# Antibody side chains against a DUF2653 family protein

A phenylalanine sat in a loop at this site, followed by a glycine, a leucine and a short strand. The target was a DUF2653 family protein from the Bacillus subtilis group, possibly a single domain of it, and the binder was an antibody Fv. All structures and outcomes here were computed predictions, untested by experiment.

Target sequence: MRLLLNEQEVINGICVGTAKRYIEEPENVDVDSVTYSRSEGFTAKASCNGTFGLMELVTQREIEEGIKQFLHDYHCFRPDLIELELKFHKKDGVFAEVSVNE

Starting antibody: VH: EVQLVESGGALVQPGRSLRLSCAASGFDSDDFNEHWVRQAPGKGLEWVSGIDETRGKKGYADSVKGRFTISRDNAKNSLYLQVNSLRAEDTALYYCVKLFVILSPEYGAPIYPVYWGQGTLVTVSS VL: DIVMTQFPLSLPVTPGEPASISCRSSQSLQLNDLYSLLDWYLQKPGQSPQLLIYLASNRASGVPDRFSGSGSGTDFTLKISRVEAEDVGVYYCMQLRDGWTFGQGTRLEIK

Backbone model:
């Protein structure tokens, strides 16, 4: 099965992953930016409610793990069956192509 | 060169108001996490207030809630503290502090720049 | 409100000897398994506070390696392996989990 996740759905994945790495709920995570560079690939900046000036630099691996966790928690997919690829398009921003191996 | 310069401290009577200012220069980031910390003569450090402008968050110590207001002017790169209904126990040297933290366990040690000004003195005396 | 308690409040030390300062919080300062939201500051006489140790155990830039921090959860320690004359001042722990709260300070003096 194949899915296309838009930028907001990628952001939801980042929120879920960050909340799991910190003592926090996904709705209390703010994603300030998602960016791409040749040297670092996709990265994000995220912060938790209630802390001043504390920001996590989220690596591409952590973004991908967060997306898999989001798909597991909210859509009941098994993370070990998920293959995904982050992509960027100037018009649409960041998105993810997801393949679920049954 | 990074600089934080406070101003606006004065000798005032109880019940009066002051506006403290902190001018920042030499910073190349538009992320703002800024705090006021005070120190009464001969006493320890006390956090007063903080602002995270990017995320729209403000915080206040219980001792100043309702009397003090923190704000920022991005065009002037300046932080303010409006201090109202001043009391004798508000007498202190008021520091401006700028902190920005980036956590990334996969990329190594956290990035942790912190800067303090020299302070501006508020004296509340009858 | 997170309460920070330092011990001792006064610390006379012979030059060349080690020193240890304890800090206890009323609540866990863990952000996760890796990070404790606890900093150590030194205020030398007549100066603004300077950061010594951040996130419990990381030395700030330019801080000598005779300073070290340890601990997690609610109990933290700052150690100076060999006290020097320029180490005189007041040491503060600070939590940044929920707002900021400083400990009462520990005055280190050469005896």
């Amino acid at each position: 099965m194949r899915l296309l996740l838009n930028e907001q759905e990628v952001i939801n994945g980042i929120c879920v992953g960050t909340a799991k790495r910190y003592i926090e709920e996904p709705e209390n995570v703010d994603v300030d930016s998602v960016t791409y560079s040749r040297s670092e690939g996709f990265t994000a900046k995220a912060s938790c409610n209630g802390t001043f000036g504390l920001m996590e630099l989220v690596t591409q691996r952590e973004i991908e793990e967060g997306i898999k966790q989001f798909l597991h928690d909210y859509h009941c997919f098994r993370p070990d069956l998920i293959e995904l690829e982050l992509k960027f398009h100037k018009k649409d921003g960041v998105f993810a192509e997801v393949s679920v191996n049954e | 060169e990074v600089q934080l310069v406070e101003s606006g401290g004065a000798l005032v009577q109880p019940g009066r108001s002051l506006r403290l200012s902190c001018a920042a220069s030499g910073f190349d980031s538009d992320d703002f996490n800024e705090h006021w910390v005070r120190q009464a003569p001969g006493k320890g450090l006390e956090w007063v207030s903080g602002i995270d402008e990017t995320r729209g968050k403000k915080g206040y110590a219980d001792s100043v809630k309702g009397r003090f207001t923190i704000s920022r002017d991005n065009a002037k790169n300046s932080l303010y503290l409006q201090v109202n209904s001043l009391r004798a126990e508000d007498t202190a040297l008021y520091y401006c502090v700028k902190l920005f933290v980036i956590l990334s366990p996969e990329y190594g040690a956290p990035i942790y720049p912190v800067y303090w000004g020299q302070g501006t003195l508020v004296t509340v005396s009858s | 409100d997170i309460v920070m308690t330092q011990f001792p409040l006064s610390l006379p030390v012979t030059p060349g000897e080690p020193a240890s300062i304890s800090c206890r919080s009323s609540q866990s300062l863990q952000l996760n398994d890796l990070y404790s939201l606890l900093d150590w500051y030194l205020q030398k006489p007549g100066q603004s506070p300077q950061l010594l140790i951040y996130l419990a155990s990381n030395r700030a830039s330019g801080v000598p390696d005779r300073f070290s921090g340890s601990g997690s959860g609610t109990d933290f320690t700052l150690k100076i392996s060999r006290v020097e004359a320029e180490d005189v001042g007041v040491y503060y722990c600070m939590q940044l989990r929920d707002g900021w709260t400083f400990g009462q300070g520990t005055r280190l003096e050469i005896k």

H: and L: mark the antibody's heavy and light chains, each numbered sequentially rather than by an antibody scheme. Residues without a prefix belong to the target.

At the start, H:Asn33 and H:His35 rested against that phenylalanine, Phe52. In CDR-H3, H:Val101 and H:Leu103 made backbone hydrogen bonds along the stretch from Gly53 to Leu57, while H:Glu106 formed a salt bridge with Arg61. CDR-L1 touched Tyr22 and Leu54. Each design was compared with the parent sequence, meaning the best one so far.

1. The first design carried H:D52S/H:L99F/H:P105F. H:Asp52 in CDR-H2 had hydrogen-bonded to the Gly53 backbone, while H:Leu99 and H:Pro105 in CDR-H3 had no lasting target contact. In the predictions, this variant looked like a better binder than the start and became the parent sequence. H:Phe99 lay against Gly53 and Leu54, and H:Phe105 against Arg21, Tyr22 and Glu56. H:Ser52 gave up the hydrogen bond and only grazed Phe52, but H:Lys57 gained a salt bridge with Asp30. The rings probably helped by covering surface that the smaller side chains had missed, although no swap was tested alone.

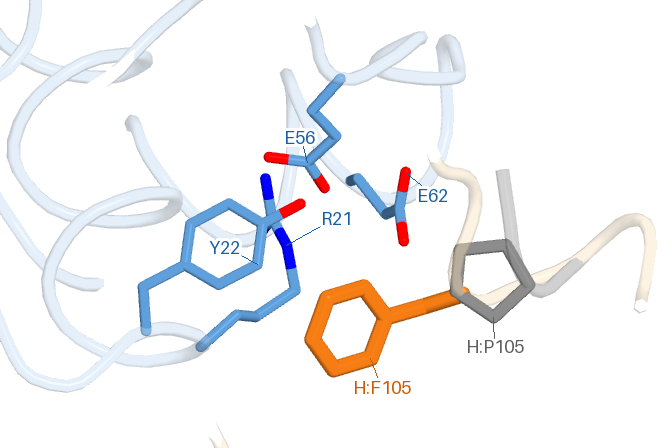
H:P105F beside Arg21, Tyr22, Glu56 and Glu62, with the old side chain gray, the new one orange and target residues blue. Each close-up shows one of several predicted models, with close polar atoms joined by dashes; the text goes by what most predictions agree on, which may be fewer bonds.

2. Next came H:I102T/H:F105V/L:L96Y. H:Ile102 had touched Leu57, H:Phe105 had covered Arg21, Tyr22 and Glu56, and L:Leu96 in CDR-L3 had met Leu54. With these swaps, the binder was expected to bind less avidly, and the parent sequence stayed. H:Thr102 and L:Tyr96 kept the old partners, but H:Val105 merely brushed Glu62. H:Phe99 also lost Leu54, and H:Phe100 lost Met55. Valine was probably too short to span the patch that the ring had covered.

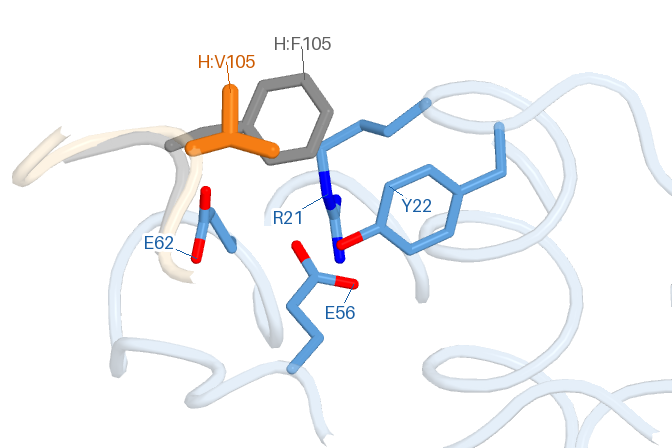
H:F105V with Arg21, Tyr22, Glu56 and Glu62.

3. H:F100I/H:L103R/H:S104F altered the middle of CDR-H3. H:Phe100 had rested on Met55, H:Leu103 had made backbone hydrogen bonds with Met55 and Leu57, and H:Ser104 had skimmed Leu57. This binder was predicted to engage the target far less tightly than the parent sequence and was dropped. No reliable pose emerged, so its contacts were unknown. Added charge and bulk beside the paired backbones may have disturbed their alignment.

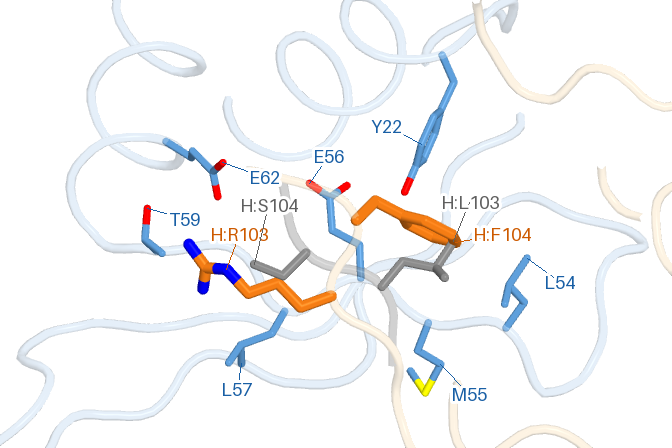
H:L103R/H:S104F with Tyr22, the Leu54 to Leu57 stretch, Thr59 and Glu62.

4. The swaps H:G59T/H:F99Y/H:V101I/L:R97P touched both chains. H:Gly59 in CDR-H2 had grazed Phe52, and H:Phe99 had covered Gly53 and Leu54. H:Val101 had met Leu54 and paired its backbone with Met55, while L:Arg97 had bonded to the Ile23 backbone and formed a salt bridge with Glu24. Predicted affinity declined from that of the parent sequence, which was retained. The pose was too uncertain to interpret. Proline could not supply arginine's polar contacts, and the other swaps all added bulk near the Phe52 loop, so several causes were plausible.

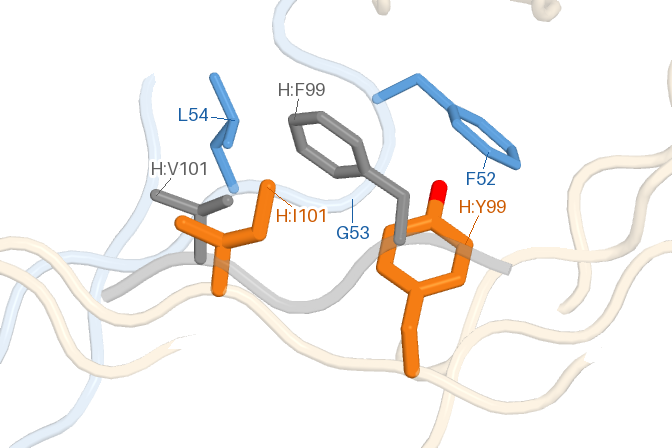
H:V101I/H:F99Y with Phe52, Gly53 and Leu54.

5. In H:G50D/H:G59L/H:L103I, both glycines had lain at the edge of Phe52, and H:Leu103 had paired its backbone with Met55 and Leu57. The modelled variant looked like a worse binder than the parent sequence and was set aside. It had no dependable placement on the target. The glycines may have been leaving room for the target's ring, which aspartate and leucine would crowd. Isoleucine's branch next to the backbone could also have fitted poorly.

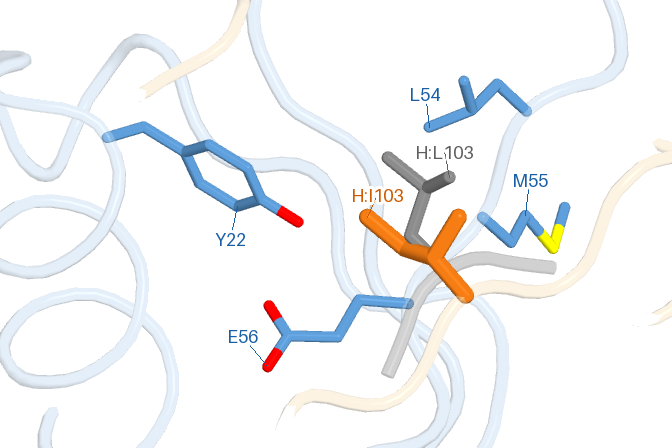
H:L103I with Tyr22, Leu54, Met55 and Glu56.

6. This design combined H:Y107K/L:L31S/L:R97Y. H:Tyr107 in CDR-H3 had lain on Leu57 and Thr59. L:Leu31 in CDR-L1 had touched Tyr22 and made a backbone hydrogen bond with Ile23, and L:Arg97 had engaged Ile23 and Glu24. The model suggested that this binder might well bind less avidly, so the parent sequence stood. H:Lys107 kept Thr59 and gained a salt bridge with Glu40, L:Ser31 kept only Tyr22, and L:Tyr97 just skimmed Gly50, Thr51 and Phe52. H:Lys57 reached Phe52 and the Asn49 backbone but lost Asp30, and L:Gly99 lost its backbone bond to Gly50. The gains apparently did not repay these scattered losses.

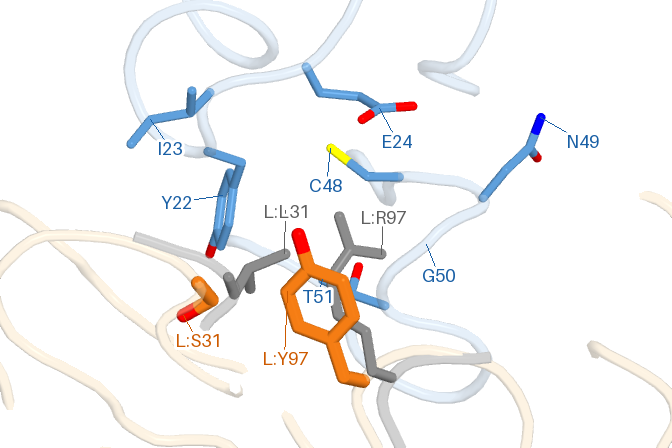
L:R97Y/L:L31S with Tyr22, Ile23, Glu24 and the Cys48 to Thr51 stretch.

7. H:H35Q/L:G99V changed two residues facing the target's loop. H:His35 in CDR-H1 had pressed against Phe52, and L:Gly99 in CDR-L3 had made a backbone hydrogen bond with Gly50. The binder bearing them was computed to engage less tightly than the parent sequence and was not kept. Its position on the target was unresolved. Glutamine lacks a ring to lay against Phe52, and valine may have obstructed the close backbone approach that glycine allowed.

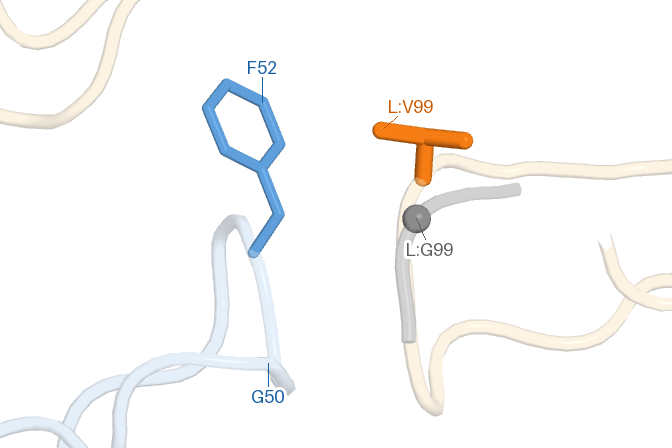
L:G99V with Gly50 and Phe52.

8. H:S104Y/H:F105N replaced neighbors in CDR-H3. H:Ser104 had hardly reached Leu57, whereas H:Phe105 had spread across Arg21, Tyr22 and Glu56. Computed affinity fell below that of the parent sequence, which remained in place. No trustworthy pose was obtained. As in design 2, removing the H:Phe105 ring may have cost packing, and a tyrosine one position earlier seemed no substitute. The bulk of that tyrosine could itself have been a problem.

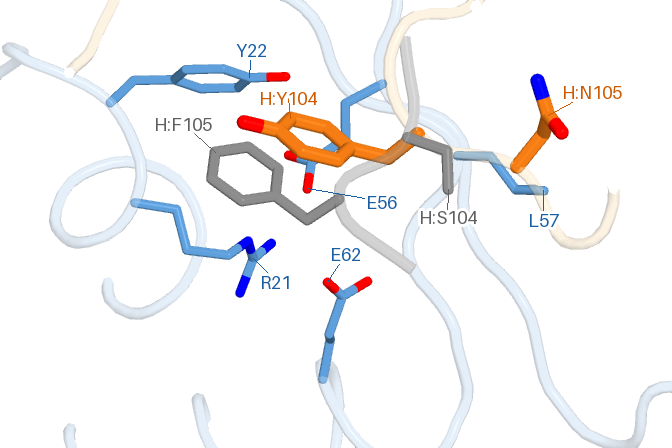
H:F105N/H:S104Y, laid onto the earlier design's pose, with Arg21, Tyr22, Glu56, Leu57 and Glu62.

9. In H:G59T/H:F99L/L:Y35F, H:Gly59 had brushed Phe52, H:Phe99 had covered Gly53 and Leu54, and L:Tyr35 in CDR-L1 had made no persistent contact. This variant looked like a worse binder in the predictions, leaving the parent sequence unchanged. H:Thr59 still only brushed Phe52, and neither H:Leu99 nor L:Phe35 held the target steadily. H:Asn33 gained a hydrogen bond to the Gly53 backbone, but H:Lys57 lost Asp30 and Asn49, and H:Phe100 lost Met55. Leucine had also missed the loop in the starting antibody, suggesting that phenylalanine's reach mattered here.

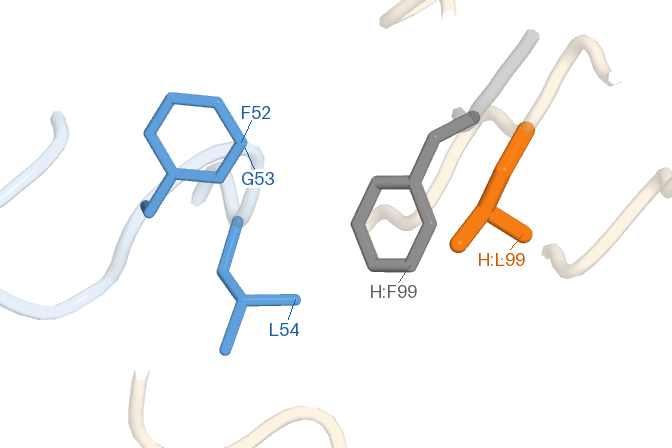
H:F99L with Phe52, Gly53 and Leu54.

10. The next pair was H:R55E/L:L96V. H:Arg55 in CDR-H2 had lain against Asp30 in a salt bridge, and L:Leu96 had touched Leu54. With these swaps, the binder was predicted to bind less avidly, and the design was discarded. The model could not place it with confidence. Putting a negative charge where arginine had faced Asp30 was a likely source of repulsion, although the shorter valine may also have contributed.

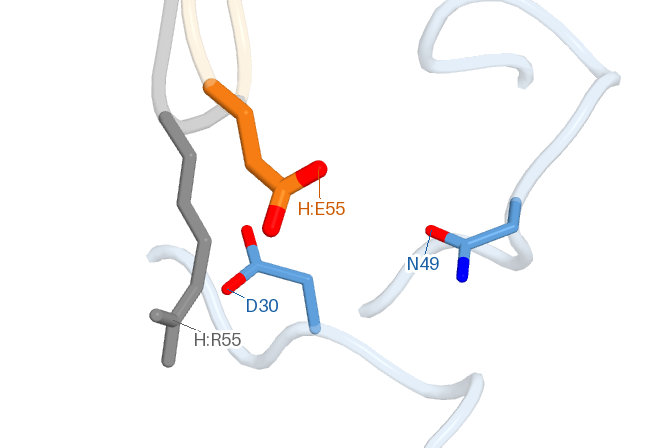
H:R55E with Asp30 and Asn49.

11. This design introduced H:T54I/H:K57R/H:I102L/L:L31V. In CDR-H2, H:Thr54 had scarcely met Asp32 and Met55, while H:Lys57 had bonded to Asp30 and Asn49. H:Ile102 had touched Leu57, and L:Leu31 had engaged Tyr22 and the Ile23 backbone. The binder was predicted to engage more tightly than the parent sequence and replaced it. H:Ile54 spread over Asp30, Val31, Asp32, Lys45, Ala46 and Met55, and H:Leu102 over Lys45, Met55, Glu56 and Leu57. H:Arg57 kept lysine's bonds and also lay against Asn49, while L:Val31 kept only Tyr22. H:His35 and L:Arg97 gained hydrogen bonds to the Phe52 and Tyr22 backbones, respectively, and the framework residue H:Trp47 reached Phe52. Broader packing on the strands probably outweighed the lost salt bridges from H:Asp31 to Lys45 and from L:Arg97 to Glu24. Even charged residues offer carbon surface to a nonpolar partner.

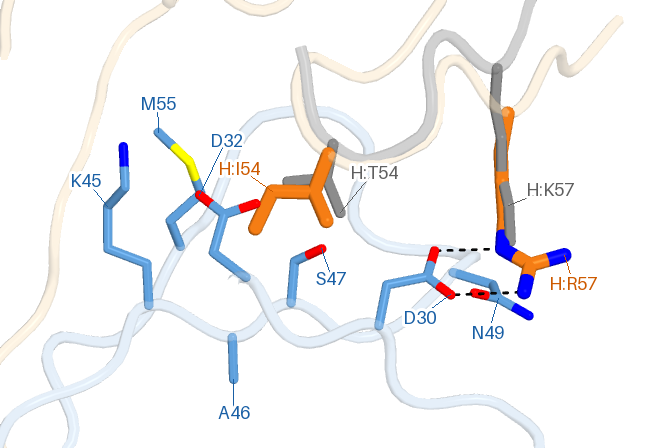
H:T54I/H:K57R with Asp30, Asp32, Lys45, Ala46, Ser47, Asn49 and Met55.

12. In H:F100Y/L:L96I/L:D98Y, H:Phe100 had rested on Met55, L:Leu96 had met Leu54, and L:Asp98 in CDR-L3 had grazed Gly50. Predicted affinity improved over the parent sequence, and all three swaps were carried forward. H:Tyr100 stayed on Met55, a pairing that suits an aromatic ring. L:Ile96 only brushed Thr51 and Leu54, and L:Tyr98 remained at the fringe of Gly50. These contacts did not explain the gain.

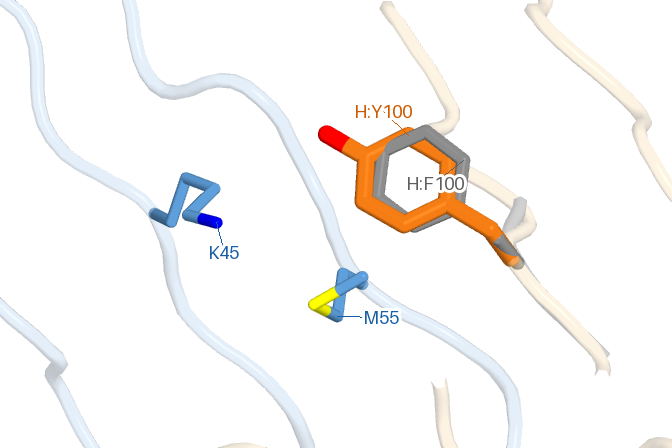
H:F100Y with Lys45 and Met55.

13. H:A109S/H:P113S changed two CDR-H3 residues that had made no sustained target contact. The computed variant looked like a better binder and became the parent sequence. Neither serine held the target, but H:Ser52 now rested against Phe52 and H:Leu103 against Glu56. The effect was presumably indirect, perhaps through the shape or flexibility of CDR-H3.

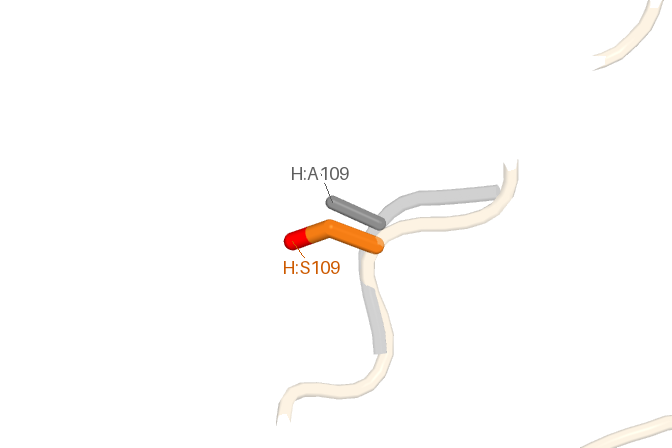
H:A109S, with no target residue near enough to be drawn.

14. The swaps here were H:N33S/H:I54F/L:R97Y. H:Asn33 had touched Phe52 and Gly53 and bonded to the Gly53 backbone. H:Ile54 had covered its broad patch of strands, and L:Arg97 had bonded to the Tyr22 backbone. The prediction was that this binder might well bind less avidly, so the parent sequence was kept. H:Ser33 stayed on Phe52 and bonded to both the Phe52 and Gly53 backbones, but H:Phe54 reached only Asp32, Lys45 and Met55, and L:Tyr97 just grazed Tyr22 and Thr51. H:Glu53 gained contacts with Gly53 and Met55, while H:Leu103 lost Glu56 and H:Asp31 came near the like-charged Asp32. The larger ring covered less of the patch, suggesting that shape mattered more than size.

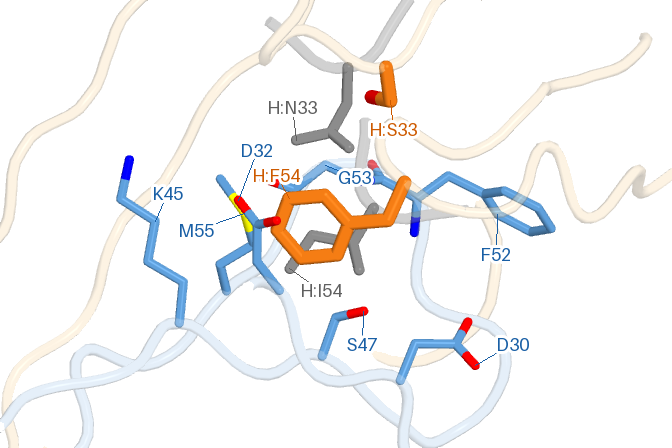
H:I54F/H:N33S with Asp30, Asp32, Lys45, Ser47, Phe52, Gly53 and Met55.

15. In H:I54L/H:R55G/H:F99R/L:R97G, H:Ile54 had spanned the strands, H:Arg55 had lain on Asp30, H:Phe99 had covered Gly53, and L:Arg97 had bonded to the Tyr22 backbone. This binder was predicted to engage far less tightly than the parent sequence and was dropped. H:Leu54 kept only Asp32 and Met55, H:Gly55 had no steady contact, and L:Gly97 skimmed Gly50 to Phe52. H:Arg99 bonded to the Phe52 backbone, while H:His35 lost its own bond there. H:Tyr100 traded Met55 for a hydrogen bond to Lys45, H:Glu53 reached Met55, and H:Arg57 no longer lay against Asp30. The size of the decline probably reflected several patches weakening together.

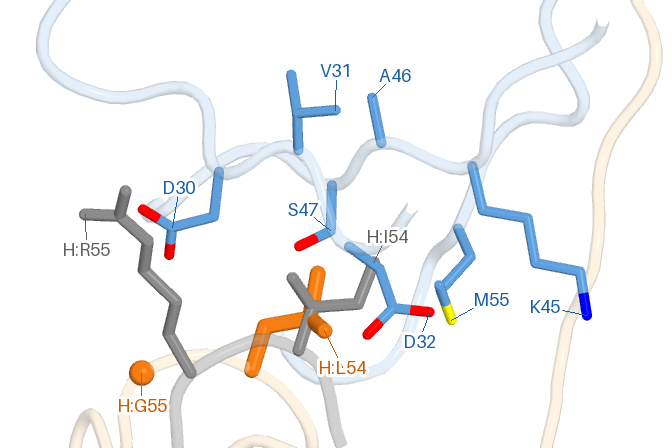
H:I54L/H:R55G with Asp30, Val31, Asp32, Lys45, Ala46, Ser47 and Met55.

Design 13 was the best overall, combining its own swaps with those of designs 1, 11 and 12. It was predicted to bind far better than the start, with a confidently modelled interface.

Final antibody: VH: EVQLVESGGALVQPGRSLRLSCAASGFDSDDFNEHWVRQAPGKGLEWVSGISEIRGRKGYADSVKGRFTISRDNAKNSLYLQVNSLRAEDTALYYCVKFYVLLSFEYGSPIYSVYWGQGTLVTVSS VL: DIVMTQFPLSLPVTPGEPASISCRSSQSLQVNDLYSLLDWYLQKPGQSPQLLIYLASNRASGVPDRFSGSGSGTDFTLKISRVEAEDVGVYYCMQIRYGWTFGQGTRLEIK

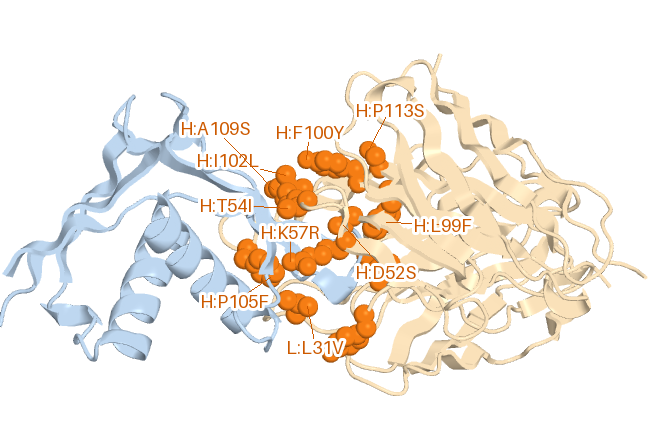
The whole final complex, with the target pale blue, the binder pale orange and side chains differing from the start shown as orange spheres.

The predictions favored a binder that enclosed the Phe52 loop and paired with the following strand. H:Asn33, H:His35, H:Trp47 and H:Ser52 surrounded Phe52, H:Phe99 covered Gly53, and L:Gly99 bonded to Gly50. H:Val101 and H:Leu103 supplied backbone bonds to Met55 and Leu57, with an aromatic H:Tyr100 and an aliphatic H:Leu102 packing alongside. Isoleucine at H:54 covered the strands more fully than threonine, leucine or phenylalanine. The patch of Arg21, Tyr22 and Glu56 appeared to want a ring at H:105. Around the edge, the favored design placed arginines at H:55 and H:57 beside Asp30, H:Asp31 against Lys45, H:Glu106 against Arg61 and L:Arg97 at the Tyr22 backbone.

The predictions disfavored designs that put negative charge opposite Asp30, enlarged the glycines at H:50, H:59 or L:99, or added bulk at H:104. The same held for replacing H:Phe99, H:Leu103, H:Phe105 or L:Arg97. Because swaps always came in groups, each of these preferences was an inference, firmest where it recurred across designs.